The target is a BrnT family toxin from Thiotrichales.

Target sequence: MKFEWDEAKSLLNLEKHKVSFELAEYLFNDSMLVAIDNRVDYGEMRYIAYSMYDGSLFNIVYTKRSGNIRIISMRKANEREKTKYQAAIKRY

Starting minibinder sequence: SAEERYRARAARLARAVRELTGLPSEDLELLASRRSADGRMVRFWYRSRGEVVQVTLLYELLLPSQ

This is the structural model for those sequences.
């Protein structure tokens, strides 16, 4: 699995959210849940994902390009999101 | 049936994931699904309020717990 991104956007994301896009290799794990946002008009689907890492829930927005995962944004999710995520993955 | 329970778990999880991401999640009617080549993920297509919406879920979460 190969990741790519715009370095300028990575730096802006780090400044804004205190999360480096380099974390991507750890966030694409077995806890990931993904919804696909079809509202993008240019033929590239955006994926909105939530993943647990190191006790925290993360929100990741990405696209797929030629077999690569292109990271658009990444941030730590808040506690309300984490509670909803945990309720969603409850198994019976 | 096992298939009915599988589809129910998938729909519940799909609704929850769509709600979590702020995307429309009401009245999901299953249209199709496709398991990924490595078998770890399942993409679902649902009709919701006249639109086709998609979610990708971990196959493991759709199995009954042991």
């Amino acid at each position: 699995m190969k990741f790519e991104w715009d370095e300028a956007k990575s730096l802006l994301n780090l400044e804004k959210h205190k999360v480096s896009f380099e974390l991507a290799e750890y966030l694409f794990n077995d806890s990931m849940l993904v919804a696909i946002d079809n509202r993008v008009d240019y033929g590239e689907m955006r994926y909105i994902a939530y993943s647990m890492y190191d006790g925290s829930l993360f929100n990741i927005v990405y696209t797929k390009r030629s077999g690569n995962i292109r990271i658009i944004s990444m941030r730590k999710a808040n506690e309300r999101e984490k509670t909803k995520y945990q309720a969603a993955i409850k198994r019976y | 049936s096992a298939e009915e329970r599988y589809r129910a778990r998938a729909a519940r999880l799909a609704r929850a994931v769509r709600e979590l991401t702020g995307l429309p999640s009401e009245d999901l009617e299953l249209l199709a699904s496709r398991r990924s080549a490595d078998g770890r993920m399942v993409r679902f297509w649902y009709r919701s309020r006249g639109e086709v919406v998609q979610v990708t879920l971990l196959y493991e979460l759709l199995l009954p717990s042991q």

All structures and effects on binding described here are computed predictions rather than measurements.

The paired replacement p.Arg43Lys/p.Leu58Arg in the binder is predicted to weaken binding to the target. In the starting design, Arg43 on strand 2 lies against target Ile36 and hydrogen-bonds to Tyr47, while Leu58 on strand 3 covers target Asp30, Ser31 and Met32. The variant cannot be placed reliably on the target, so neither replacement can be singled out. The start remains the running best.

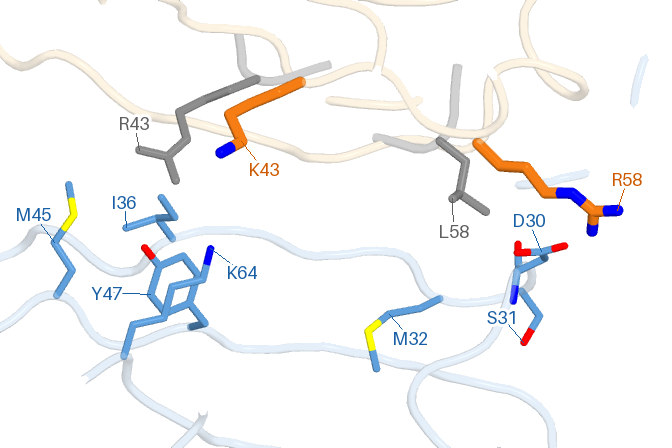
Replacements p.Arg43Lys/p.Leu58Arg, with old side chains in gray, new ones in orange and target residues, including Asp30, Met32, Ile36 and Tyr47, in blue. Each close-up shows one of several predicted models, with close polar atoms joined by dashes; some don't hold up in repeat predictions, and the text doesn't count them.

Versus the running best, the p.Leu58Pro variant is predicted to be by far the stronger binder. Of the target loop residues that leucine covers, proline keeps only Ser31 in this model, so the contacts do not explain the gain. Its ring restricts the backbone and may hold this end of strand 3 in a suitable shape. Pro58 is carried forward.

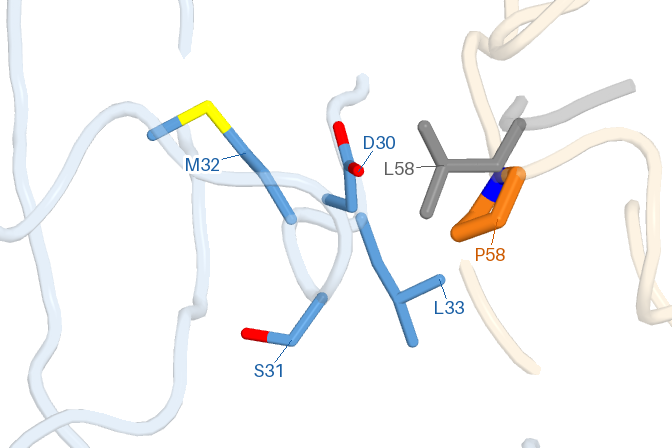
Replacement p.Leu58Pro beside target Asp30, Ser31, Met32 and Leu33.

Predicted engagement of the target by the p.Glu60Arg/p.Ser65Pro variant intensifies. Both positions lie in the binder's C-terminal loop. Position 60 trades a backbone hydrogen bond with target Arg91 for a bond to the backbone of target Asp30, while Pro65 rests on target Arg91 and Tyr92 as serine does. A positive charge near an aspartate or a stiffer tail could help, but their effects are not separated. Both replacements are kept.

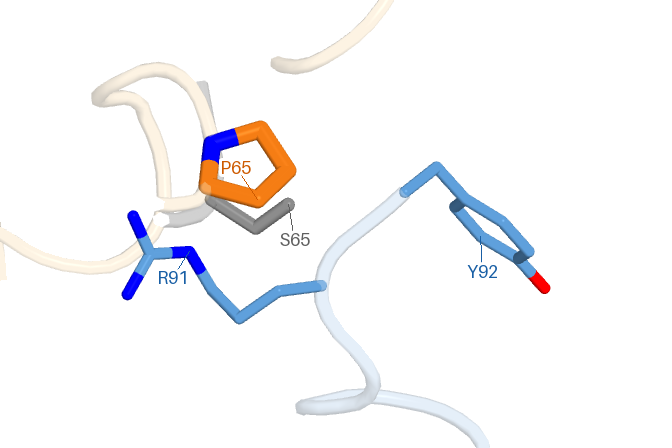
Replacement p.Ser65Pro beside target Arg91 and Tyr92.

The loop replacement p.Pro65Leu in the binder is expected to leave binding about as it is. Leucine meets the same target residues, Arg91 and Tyr92, which suggests that this contact does not depend on the proline ring. The running best keeps Pro65.

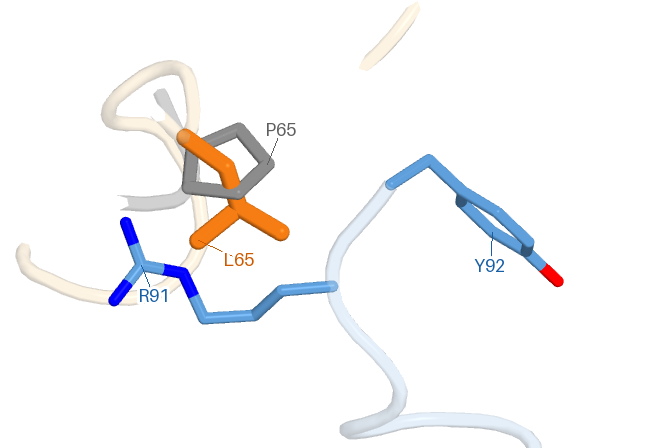
Replacement p.Pro65Leu with target Arg91 and Tyr92.

Versus the running best, the p.Val55Ile variant is modelled as a roughly equal binder. On strand 3, valine only grazes target Val34, whereas the longer isoleucine reaches target Ala35. Helix 1 of the binder gains some contacts and loses others, so the changes may cancel. Val55 stays.

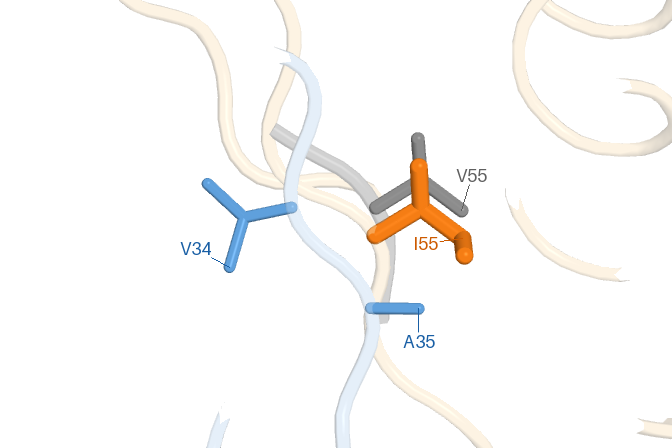
Replacement p.Val55Ile next to target Val34 and Ala35.

Computed engagement of the target by the p.Thr56Ile variant intensifies greatly. This strand 3 position keeps its backbone hydrogen bond and side-chain contact with target Val34, and isoleucine extends to target Ile36 and Tyr47 as well. Both side chains are beta-branched and suit a strand, but exchanging the hydroxyl for more hydrocarbon probably fits this hydrophobic patch better. Ile56 joins the running best.

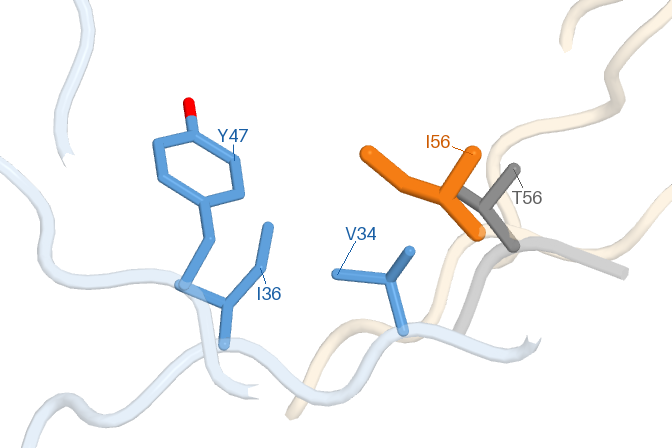
Replacement p.Thr56Ile with target Val34, Ile36 and Tyr47.

The strand 3 pair p.Gln54Phe/p.Val55His in the binder is predicted to weaken binding sharply. Phe54 retains the backbone pairing with target Ile36 and adds contact with Met45 and Tyr47, while His55 presses on target Ala35, which valine only brushes. However, the binder shifts, and its Arg9 and Arg12 stop resting on target Tyr92 and Arg91. The added bulk may push it out of place, though either replacement could be responsible. Neither is kept.

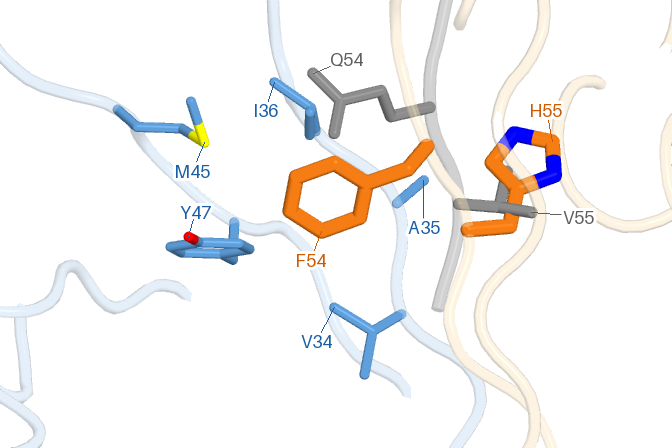
Replacements p.Gln54Phe/p.Val55His among target Val34, Ala35, Ile36, Met45 and Tyr47.

Versus the running best, the p.Arg5Ala/p.Arg18Leu variant is expected to bind about equally well. Both sites are on helix 1. Arg5 hardly reaches target Tyr92, and alanine makes no lasting contact. Leu18 gives up arginine's hydrogen bond to the target Ile36 backbone and only skims Ala35. New hydrogen bonds from binder Arg12 and Leu63 to the target's C-terminal end may compensate. The running best is unchanged.

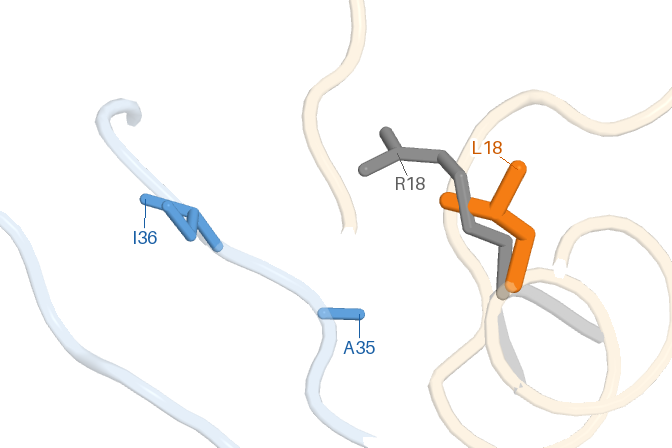
Replacement p.Arg18Leu near target Ala35 and Ile36.

Modelled engagement of the target by the p.Arg18Leu variant, now with Arg5 in place, persists essentially unchanged. The hydrogen bond to the target Ile36 backbone again disappears, leaving a glancing contact with Ala35. That bond appears dispensable, perhaps because a flexible arginine is nearly as well satisfied by water. Arg18 is retained.

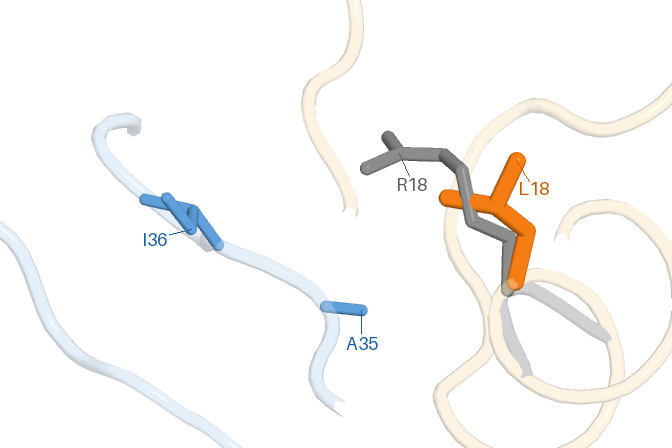
Target Ala35 and Ile36 around replacement p.Arg18Leu.

The combination p.Val17Phe/p.Pro58Asn in the binder weakens predicted binding. On helix 1, Phe17 keeps valine's contacts with target Leu33, Val34 and Ala35 and adds Tyr50. Asn58 hydrogen-bonds to the target Asp30 backbone but loses proline's packing, which in the running best spans target Asp30 to Leu33. Losing proline is a plausible cause given its earlier benefit, although crowding by phenylalanine cannot be excluded. Both replacements are dropped.

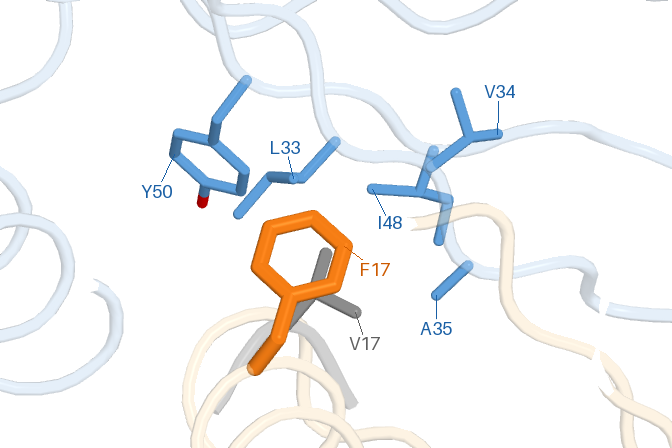
Replacement p.Val17Phe with target Leu33, Val34, Ala35, Ile48 and Tyr50.

Versus the running best, the p.Arg12Glu/p.Val52Leu variant is predicted to be a comparable binder. Arg12 on helix 1 lies against target Arg91 despite their shared positive charge. Glutamate removes that repulsion but forms no salt bridge or other stable contact. On strand 3, either side chain at position 52 scarcely meets target Asn38. Neither replacement is carried forward.

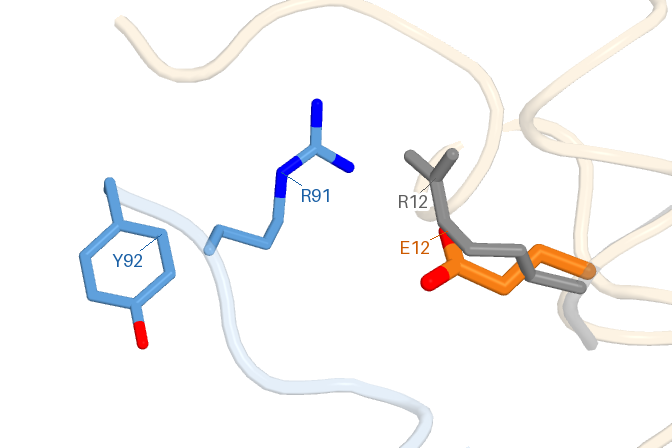
Replacement p.Arg12Glu near target Arg91 and Tyr92.

Predicted engagement of the target by the p.Leu20Pro variant holds about level. Leu20 on helix 1 nestles among target Tyr50, Glu81, Lys84 and Tyr85, with its backbone hydrogen-bonded to Tyr50. Proline keeps only the packing against Tyr50, which binder Val17 now also reaches. The contacts do not readily explain this tolerance, especially as proline often disturbs a helix. Leu20 stays.

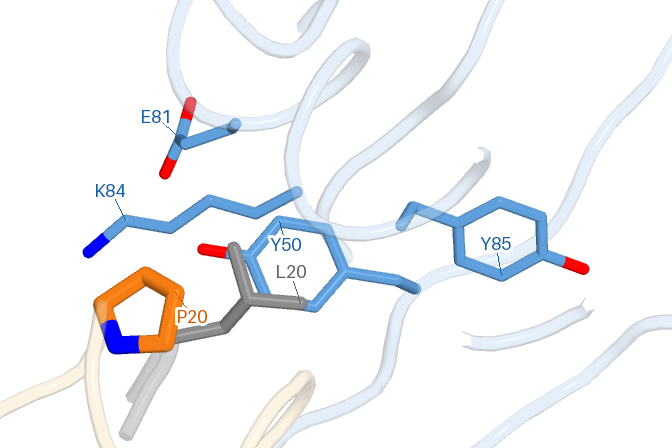
Replacement p.Leu20Pro among target Tyr50, Glu81, Lys84 and Tyr85.

The conservative replacement p.Leu61Ile in the binder leaves computed binding much as it is. This loop leucine sits loosely by target Asp30, Leu33 and Ile89, and isoleucine settles more firmly on Ile89. With equal size and similar hydrophobicity, the two seem interchangeable here. The running best keeps Leu61.

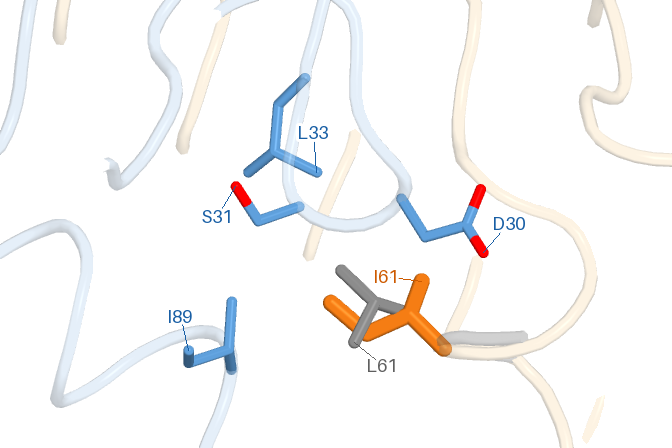
Replacement p.Leu61Ile with target Asp30, Ser31, Leu33 and Ile89.

Versus the running best, the p.Arg9Tyr/p.Arg12Gln variant is modelled as about as good a binder. On helix 1, Arg9 hydrogen-bonds to the backbone of target Ile89 and Arg91 and leans on Tyr92. Tyrosine keeps the Ile89 bond and lies against Ile89 and Arg91. Gln12 exchanges the like-charge contact with target Arg91 for hydrogen bonds to the backbone of target Ala88 and Lys90. This end of the target seems to accept different hydrogen-bond donors. Both arginines remain.

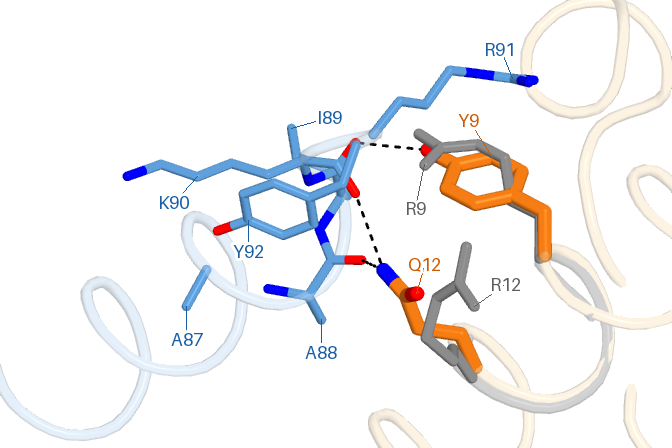
Replacements p.Arg9Tyr/p.Arg12Gln along target Ala87 to Tyr92.

Expected engagement of the target by the p.Ser48Ile variant wanes severely. Ser48 on strand 2 has no consistent contact with the target, and the variant yields no trustworthy bound arrangement, so contacts offer no explanation. A larger hydrophobic side chain might disturb the binder's own fold. Ser48 is retained.

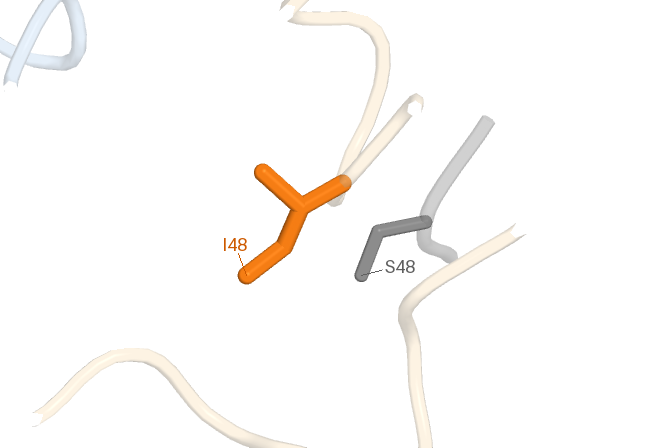
Replacement p.Ser48Ile, with no target residue near enough to be drawn.

The helix 1 replacement p.Glu19Gln in the binder is predicted to leave binding largely as it is. Glutamate lies along target Lys84 and forms a salt bridge with it, and glutamine keeps the contact with a hydrogen bond instead. A neutral polar partner appears sufficient for this lysine. Glu19 stays.

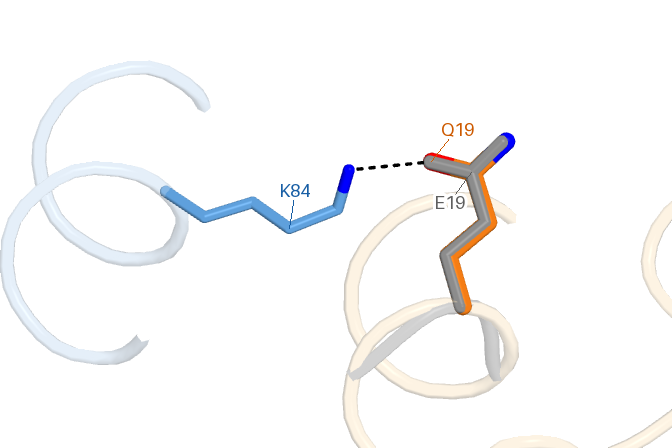
Replacement p.Glu19Gln beside target Lys84.

Versus the running best, the p.Met41Phe variant is computed to bind similarly. Methionine on strand 2 just reaches target Met32, and phenylalanine makes only faint contact with target Asn29, Asp30 and Met32. The position is probably too peripheral for a ring to bury much surface. Met41 is kept.

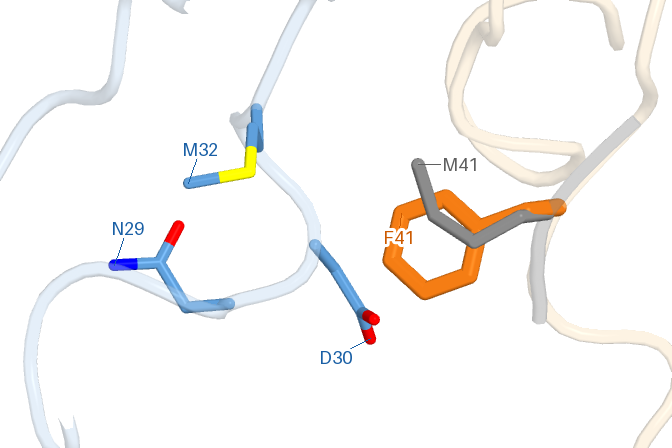
Replacement p.Met41Phe near target Asn29, Asp30 and Met32.

Predicted engagement of the target by the p.Glu19Tyr/p.Val55Arg variant falls steeply. In the running best, Glu19 pairs with target Lys84, and Val55 sits lightly by target Val34 and Ala35. The variant has no dependable placement, so its contacts are unknown. A long, charged side chain may fit poorly at position 55, consistent with tolerance of isoleucine and the decline of the histidine-containing variant, but Tyr19 may also contribute. Neither replacement is adopted.

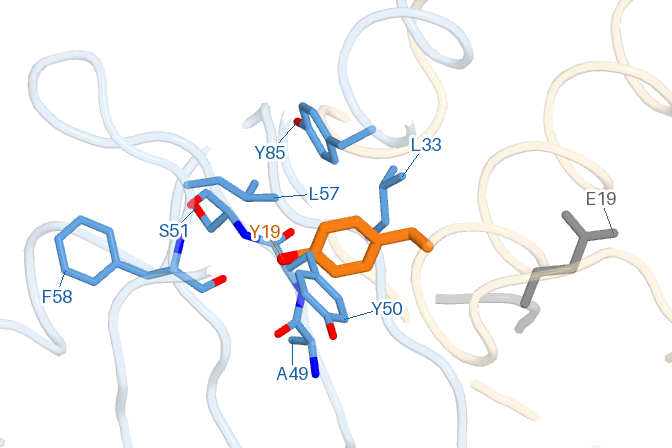
Replacement p.Glu19Tyr, laid onto the earlier design's pose, with target residues including Leu33, Tyr50 and Tyr85.

The best design overall carries p.Thr56Ile/p.Leu58Pro/p.Glu60Arg/p.Ser65Pro. It is predicted to bind far better than the start, and its interface is modelled with confidence.

Final sequence: SAEERYRARAARLARAVRELTGLPSEDLELLASRRSADGRMVRFWYRSRGEVVQVILPYRLLLPPQ

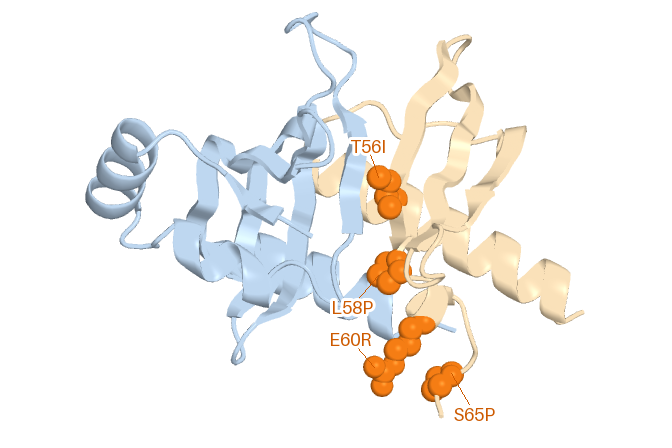
The whole final complex, with the target in pale blue, the binder in pale orange and side chains that differ from the start as orange spheres.

The predictions favor a binder whose strand 3 pairs with the target's strand, through backbone hydrogen bonds from binder positions 54 and 56 to target Ile36 and Val34. The clearest preferences are a branched hydrophobic isoleucine at 56, facing target Val34, Ile36 and Tyr47, and a proline at 58, beside target Asp30 to Leu33. In the binder's tail, Arg60 and Pro65 are favored as a pair, although leucine serves about as well at 65.

Helix 1 supplies another hydrophobic surface, with binder Leu13, Val17, Leu20 and Thr21 spanning target Leu33 to Ala35, Tyr50 and the C-terminal helix. Binder Arg40 adds a salt bridge to target Asp30 that no variant tests. The polar contacts at binder positions 9, 12, 18 and 19 accept alternatives with little predicted change, as do the side chains at 20, 41, 52 and 61.

The predictions argue for keeping serine at binder position 48 and a compact hydrophobic residue, valine or isoleucine, at 55. They disfavor the variants with bulky rings at 54 and 55, arginine at 55, or arginine or asparagine at 58, though each of those warnings rests on paired replacements.